A nanobody against the glycine cleavage system H protein

We began with a nanobody whose three binding loops all rested on the glycine cleavage system H protein of Propionibacterium. Every structure and outcome here came from a model's prediction, not from an experiment.

The target: MDIPAELRYSIEHEWVRIDGSVARIGVTAYATSALGDIVYVSLPTVGSSVVAQDACGELESTKSVSDLFAPVSGVVTSVNNAVIENPESIGTDPYGEGWLFDVELSDPSQVDTLLNASGYAAHVEQQG

The starting nanobody: QVQLVESVGGLVQPGDSLRLSCAASGPNFRIYAMAWFRQVPGKEREFVSHIRAIGRTYYADSVEGRFTISRDSAKRTVYLQMNTLAPEDTAAYYCAASLREYINYGIEGDYDSWGQGTLVTVSS

Computed backbone of the complex, before any changes:
């Protein structure tokens, strides 16, 4: 299972990469495997606020649907328009080109509540 | 376990409206989606409508335009507004909830919790 050691993770299978006060967000390789071929993504609007653990977007595959949850609170500063045009890149490169949106953190302490890679690996193992 | 309780159904005339509700109670599990299914005696349970946490809705072709699903997340309650009812809408209506994030909304086996059902009868 590809679970990069430097990222933080939610139980809803989002990953978070921190660069200063900005969090980059995507979904994990487990999420893309569980969803199947992703055909549609809806992302939050740049300038809008997201709240940790609230739904802020959508992912849809040929087999399944899911909400996209915000792992941290803040203001959306950018979205990956390329994945809107080509949602399949989320599945082929979930930790790179498949990133979804960036958030300017409103509460940096929330990052400490997220799972590290070993904690996320344990969570995925319980999922079966 | 999460428990789902549907409102009382009813006997109505063709063209009437009826609103069903379904409230979730029990442990503090995240409910990722809620749905309605229905079953005519002797037939398989069929998909009616589904609503996601973000509010996106889906409908079976047979009810689209006549039925509306909505939710009140504060009360953990889903509603089904049924307009322009016809005799073919007669069925037991079941509320369902998904505790799994990734589901096929039209497949009953993908839902984790179910109500006991409530009968809606549209006279012929």
């Amino acid at each position: 299972m590809d679970i990069p050691a430097e990222l933080r993770y939610s139980i809803e299978h989002e990953w978070v990469r921190i660069d200063g006060s900005v969090a980059r967000i995507g979904v994990t390789a487990y999420a893309t495997s569980a969803l199947g071929d992703i055909v549609y993504v809806s992302l939050p609007t740049v300038g809008s606020s997201v709240v940790a653990q609230d739904a802020c977007g959508e992912l849809e595959s040929t087999k399944s649907v899911s909400d996209l949850f915000a792992p941290v609170s803040g203001v959306v500063t950018s979205v990956n328009n390329a994945v809107i045009e080509n949602p399949e890149s989320i599945g082929t490169d979930p930790y790179g080109e498949g990133w979804l949106f960036d958030v300017e953190l409103s509460d940096p302490s929330q990052v400490d509540t997220l799972l590290n890679a070993s904690g996320y690996a344990a969570h995925v193992e319980q999922q079966g | 376990q999460v428990q789902l309780v549907e409102s009382v159904g009813g006997l109505v005339q063709p063209g009437d409206s009826l609103r069903l509700s379904c409230a979730a109670s029990g442990p503090n599990f995240r409910i990722y989606a809620m749905a309605w299914f229905r079953q005519v005696p002797g037939k398989e349970r069929e998909f009616v409508s589904h609503i996601r946490a973000i509010g996106r809705t889906y409908y079976a072709d047979s009810v689209e335009g006549r039925f509306t699903i909505s939710r009140d997340s504060a009360k953990r309650t889903v509603y089904l507004q049924m307009n322009t009812l016809a005799p073919e809408d007669t069925a037991a209506y079941y509320c369902a909830a998904s505790l799994r994030e990734y589901i096929n909304y039209g497949i009953e086996g993908d839902y984790d919790s179910w109500g006991q059902g409530t009968l809606v009868t549209v006279s012929s």

With each chain numbered sequentially, the binder's CDR1 set Arg30 and Tyr32 against target Glu12 and Phe69. In CDR2, Arg52 and Arg56 formed salt bridges with target Asp67 and Glu58, respectively, while the backbone of Ala53 and Ile54 hydrogen-bonded to that same aspartate. In CDR3, Glu101 lay near target Glu12 and Glu14, and Tyr102 occupied a largely nonpolar patch formed by target His13, Ala31, Ala34, Leu35 and Ser66. This design was the first incumbent, the running best on which edits were made.

Round one tried R56Y with Y102E and ranked far lower. The model could not place this binder reliably, so only the old contacts offered clues. The edits removed the charge paired with target Glu58 and put a carboxylate where a ring had covered nonpolar surface.

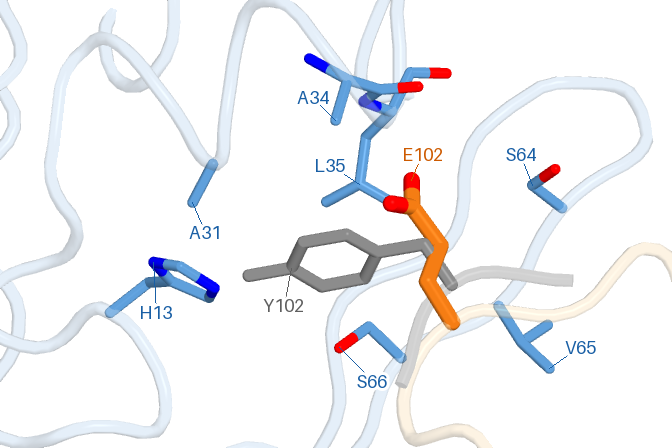
Y102E near target His13, Ala34 and Leu35, with the old side chain gray, the new one orange and target residues blue. Throughout, dashed lines are the polar contacts of just the one model drawn; the description keeps to bonds found in a majority of the models.

Round two, I54F with Y102K, was predicted to destabilize the complex greatly. No dependable pose emerged. Phenylalanine may have been too bulky beside target Ala55 and Cys56, and lysine probably suited the nonpolar patch poorly, since burying a charge costs it its surrounding water.

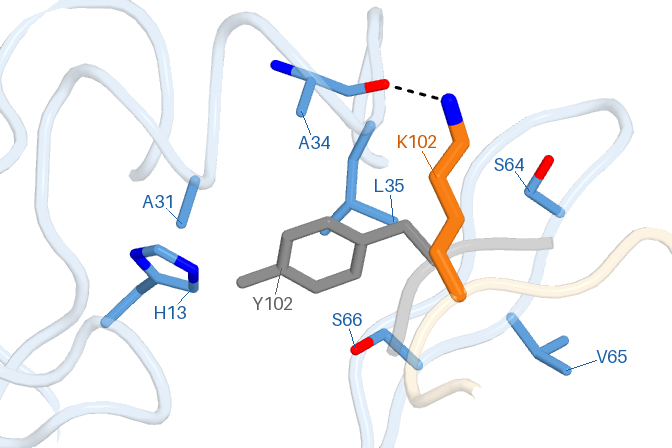
Y102K beside target His13, Ala31, Ala34 and Leu35.

In round three, Y32F and Y58I were computed to be unfavorable. The first removed the hydroxyl bonded to target Glu12, and the second replaced a ring that only grazed target Val65. With the binder's placement uncertain, the cause stayed open.

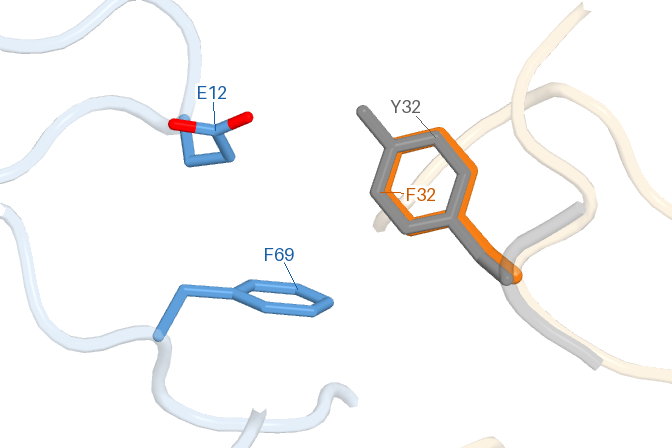
Y32F with target Glu12 and Phe69.

Round four combined E101I and Y102R, and the variant was less likely to bind, by the model. Its pose was unresolved, but isoleucine could not offer glutamate's side-chain hydrogen bond to target Ser66, and arginine again put a charge in place of the ring.

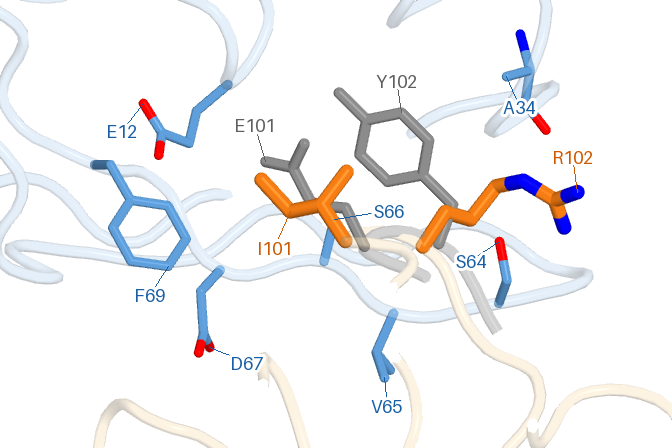
Y102R and E101I near target Glu12, Ala34, Ser66 and Phe69.

Y32R and Y102N, in round five, were predicted to be very harmful. There was no trustworthy structure to inspect, though giving up aromatic packing against both target Phe69 and the patch around Leu35 was a plausible cause. The starting design remained the incumbent.

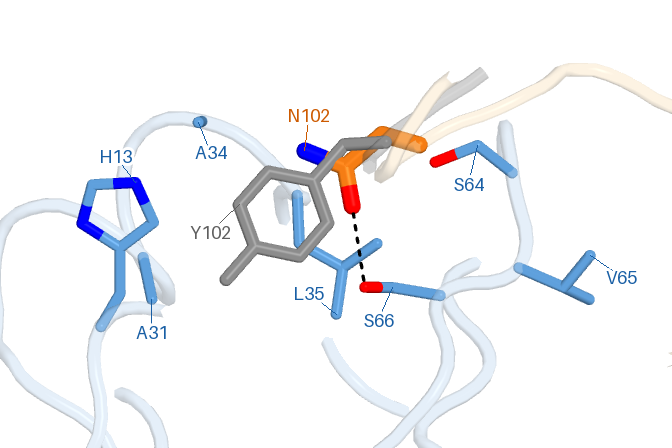
Y102N among target His13, Ala34, Leu35 and Ser66.

Round six brought E101Q and Y102F, which ranked higher and were carried forward. Binder Gln101 kept the hydrogen bond to target Ser66, added one to the backbone of Glu12, and presumably relieved repulsion from Glu14. Binder Phe102 touched the same residues as tyrosine had, without a hydroxyl to accommodate. Elsewhere, binder Tyr58 gained a hydrogen bond to target Glu60, while binder Tyr32 lost its bond to target Glu12. Either edit could have driven the gain.

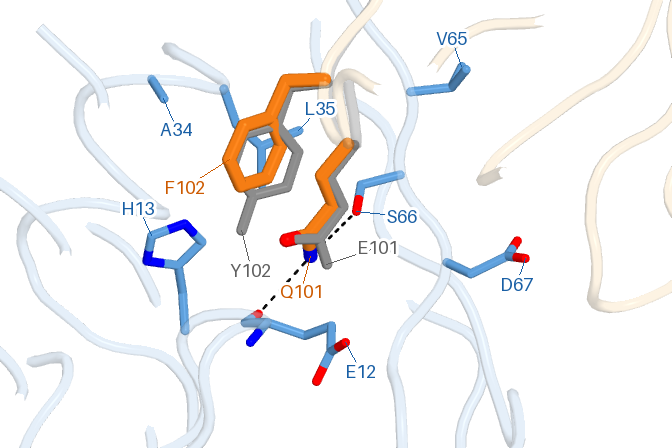
Y102F and E101Q with target Glu12, His13, Leu35 and Ser66.

Round seven's Y58K and N104Q were predicted to stabilize the complex, and both joined the incumbent. Binder Lys58 gave up the bond to target Glu60 and found no lasting partner. Binder Gln104, however, lay against target Lys63 and Ser64, where asparagine had merely brushed Lys63, so its extra reach may have helped. Binder Tyr32 also regained its bond to target Glu12, and binder Ala53 met target Phe69.

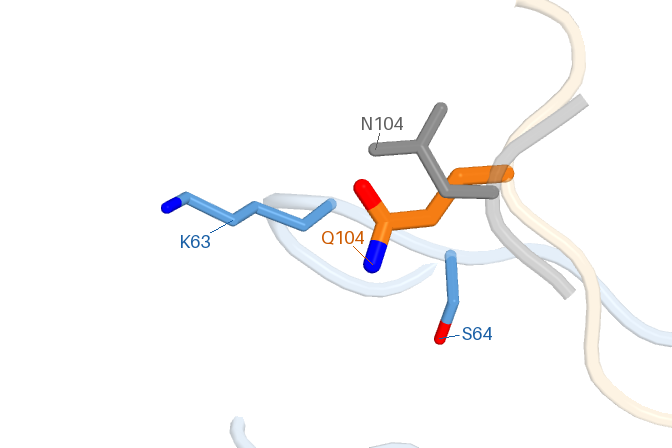
N104Q beside target Lys63 and Ser64.

Round eight paired A53S with R56L and was computed to be strongly unfavorable. Binder Ser53 hydrogen-bonded to target Asp67 through its side chain, but the backbone bonds from binder positions 53 and 54 disappeared, as did alanine's contact with target Phe69. The hydroxyl may have competed with the backbone for the aspartate. Binder Leu56 touched target Glu58 but could form no salt bridge.

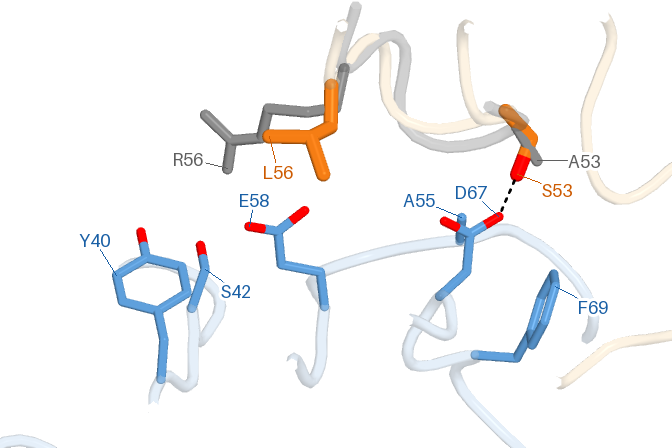
A53S and R56L near target Glu58, Asp67 and Phe69.

With I54T and Q104N, round nine ranked lower. Binder Thr54 added a hydrogen bond to target Asp67 but lost isoleucine's packing across Ala55, Cys56 and Gly57. Binder Asn104 likewise exchanged packing for a bond to the backbone of target Lys63. The new polar contacts apparently did not repay the lost surface.

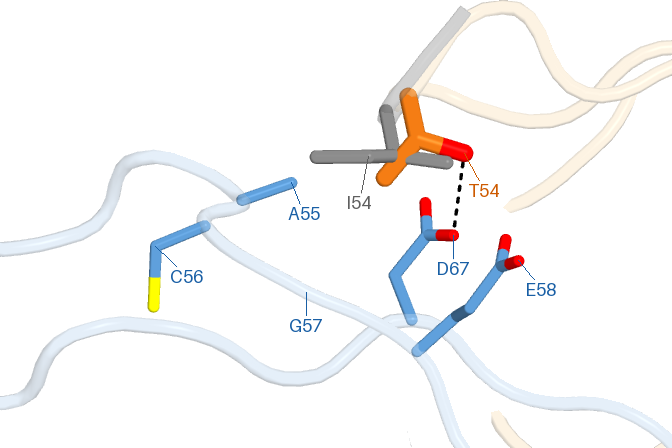
I54T against target Ala55, Cys56, Gly57 and Asp67.

Round ten, A53Y with R56L, was predicted to be harmless but no improvement, so the incumbent stayed. Binder Tyr53 preserved the backbone bond to target Asp67 and the contact with Phe69, and also reached Ala55. Binder Leu56 again simply leaned on target Glu58. This variant differed from round eight's only at position 53, so the model clearly preferred tyrosine to serine there. Its added packing may have offset the missing salt bridge.

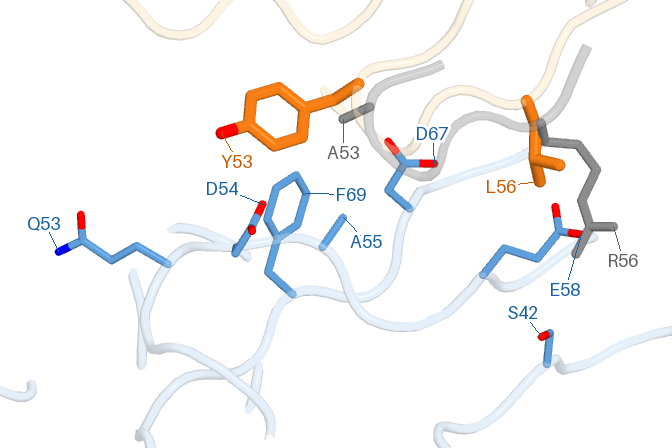
A53Y and R56L with target Ala55, Glu58, Asp67 and Phe69.

In round eleven, R56Y and F102Y left the design far less likely to bind, by the model. Binder Tyr56 replaced the salt bridge to target Glu58 with plain contact, and binder Tyr102 did not reach target Ala31 as phenylalanine had. The lost charge and the restored hydroxyl could both have contributed.

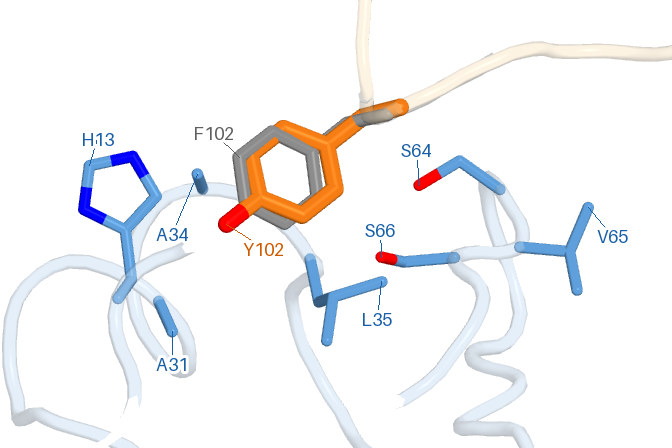
F102Y among target His13, Ala31, Ala34 and Leu35.

Round twelve, R56Y with Q101T, also ranked far below the incumbent. The salt bridge was again absent. Binder Thr101 lacked glutamine's bond to the backbone of target Glu12 and held target Ser66 through its own backbone instead, suggesting that its side chain was too short to link them.

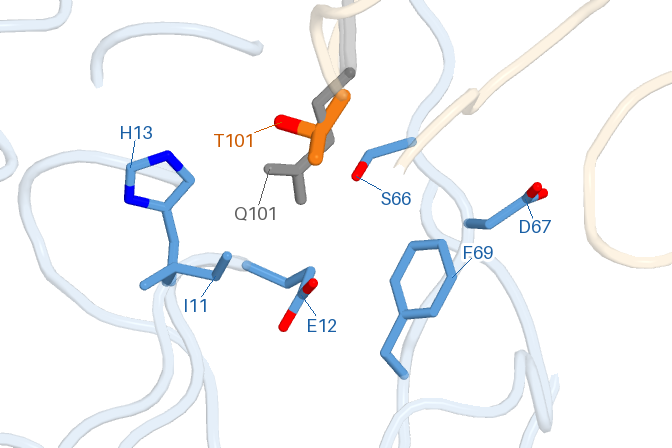
Q101T near target Glu12, His13 and Ser66.

Y32F and I103M, in round thirteen, were predicted to be helpful and gave a new incumbent. Binder Phe32 still lay against target Glu12 and Phe69, without the hydrogen bond, and binder Met103 kept the backbone pairing with target Val65. Nearby, binder Tyr105 gained contact with that valine, and binder Gln104 left target Ser64 and bonded to the backbone of Lys63. The edited residues' own contacts did not explain the gain. Y32F had also been part of round three's loss, so it could not be credited alone.

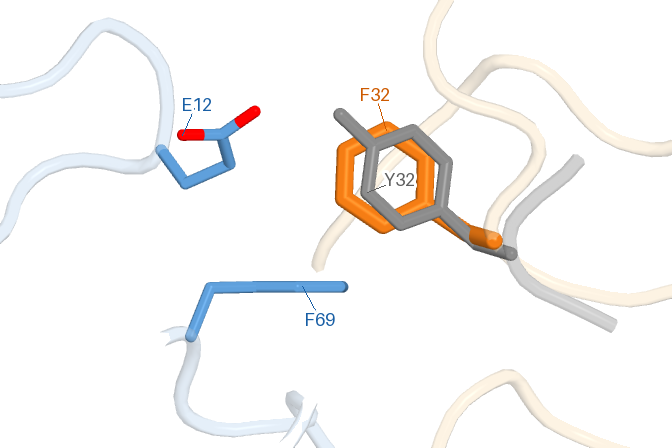
Y32F beside target Glu12 and Phe69.

Round fourteen introduced I54V and F102W, together predicted to destabilize the complex severely. The smaller binder Val54 lost touch with target Cys56. Binder Trp102 reached target Tyr30 and hydrogen-bonded to Ser66, but binder Gln101 lost its own bond to that serine, and binder Phe32 parted from target Glu12. The larger ring may have won contacts at other residues' expense.

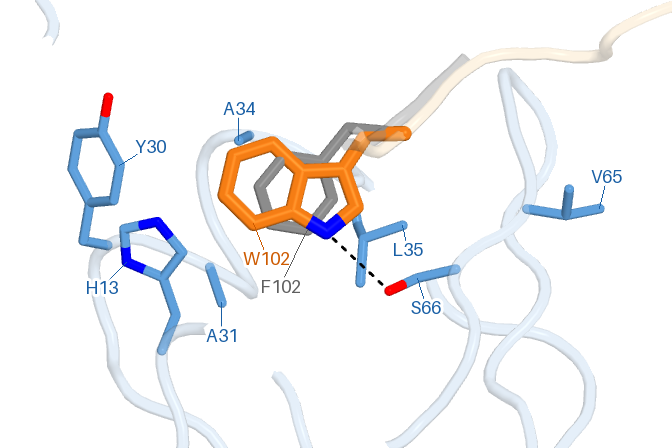
F102W with target His13, Tyr30, Leu35 and Ser66.

For Q101A and F102L in round fifteen, the computed result was highly unfavorable. The model settled on no convincing pose. Alanine could not reproduce glutamine's bonds to target Glu12 and Ser66, and leucine probably covered the nonpolar patch less fully than a flat ring.

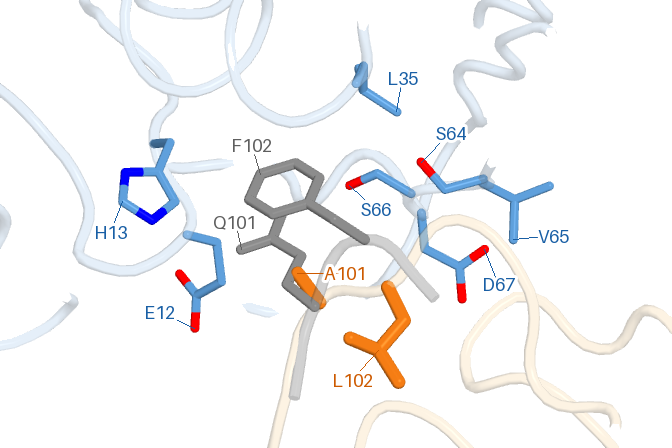
F102L and Q101A, laid onto the earlier design's pose, near target Glu12, His13, Leu35 and Ser66.

Round sixteen tried R30I with F32A and ranked far lower. Binder Ile30 touched target Glu12, Gln53 and Phe69, but lacked arginine's salt bridge to the first and hydrogen bond to the backbone of the second. Binder Ala32 lost the ring's packing and only skimmed target Asp67. Both losses plausibly mattered.

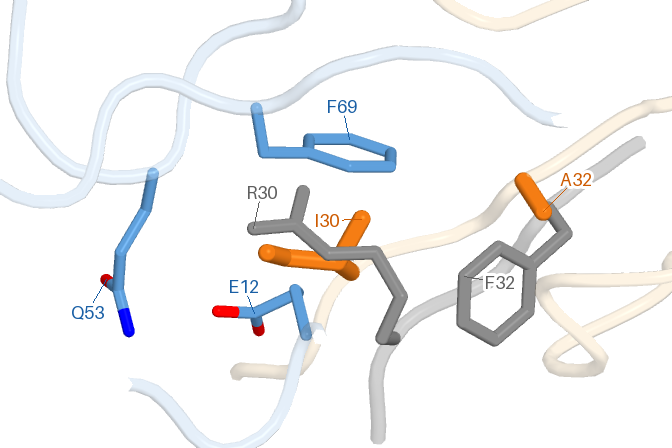
R30I and F32A with target Glu12, Gln53 and Phe69.

The best design overall was therefore round thirteen's, carrying Y32F, Y58K, E101Q, Y102F, I103M and N104Q. It ranked far higher than the start, and its interface was predicted with confidence.

Its sequence: QVQLVESVGGLVQPGDSLRLSCAASGPNFRIFAMAWFRQVPGKEREFVSHIRAIGRTKYADSVEGRFTISRDSAKRTVYLQMNTLAPEDTAAYYCAASLRQFMQYGIEGDYDSWGQGTLVTVSS

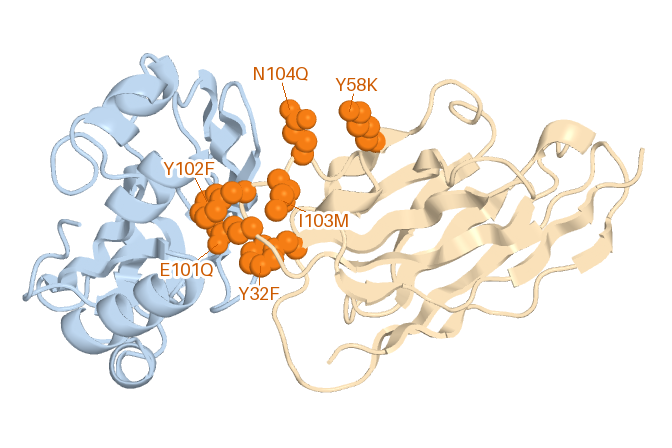
The whole final complex, with the target pale blue, the binder pale orange and side chains that differ from the start as orange spheres.

So what did this target want? Because edits came in pairs, most preferences at single positions remained inferences. In the binder's CDR3, the predictions favored phenylalanine at 102 on the nonpolar patch, neutral glutamine at 101 linking target Glu12 and Ser66, and glutamine at 104 reaching target Lys63, with binder Met103 and Tyr105 holding target Val65. In CDR2, they favored isoleucine at 54, a residue at 53 that preserved the backbone bonds to target Asp67, and arginines at 52 and 56 facing the target's acids. In CDR1, they favored arginine at 30 and an aromatic ring at 32, over target Glu12 and Phe69.

They disfavored designs with a charged, smaller or bulkier replacement for binder Phe102, shorter side chains at 54 or 101, serine at 53, or tyrosine at 56. More broadly, they argued against gaining a hydrogen bond at the price of good packing.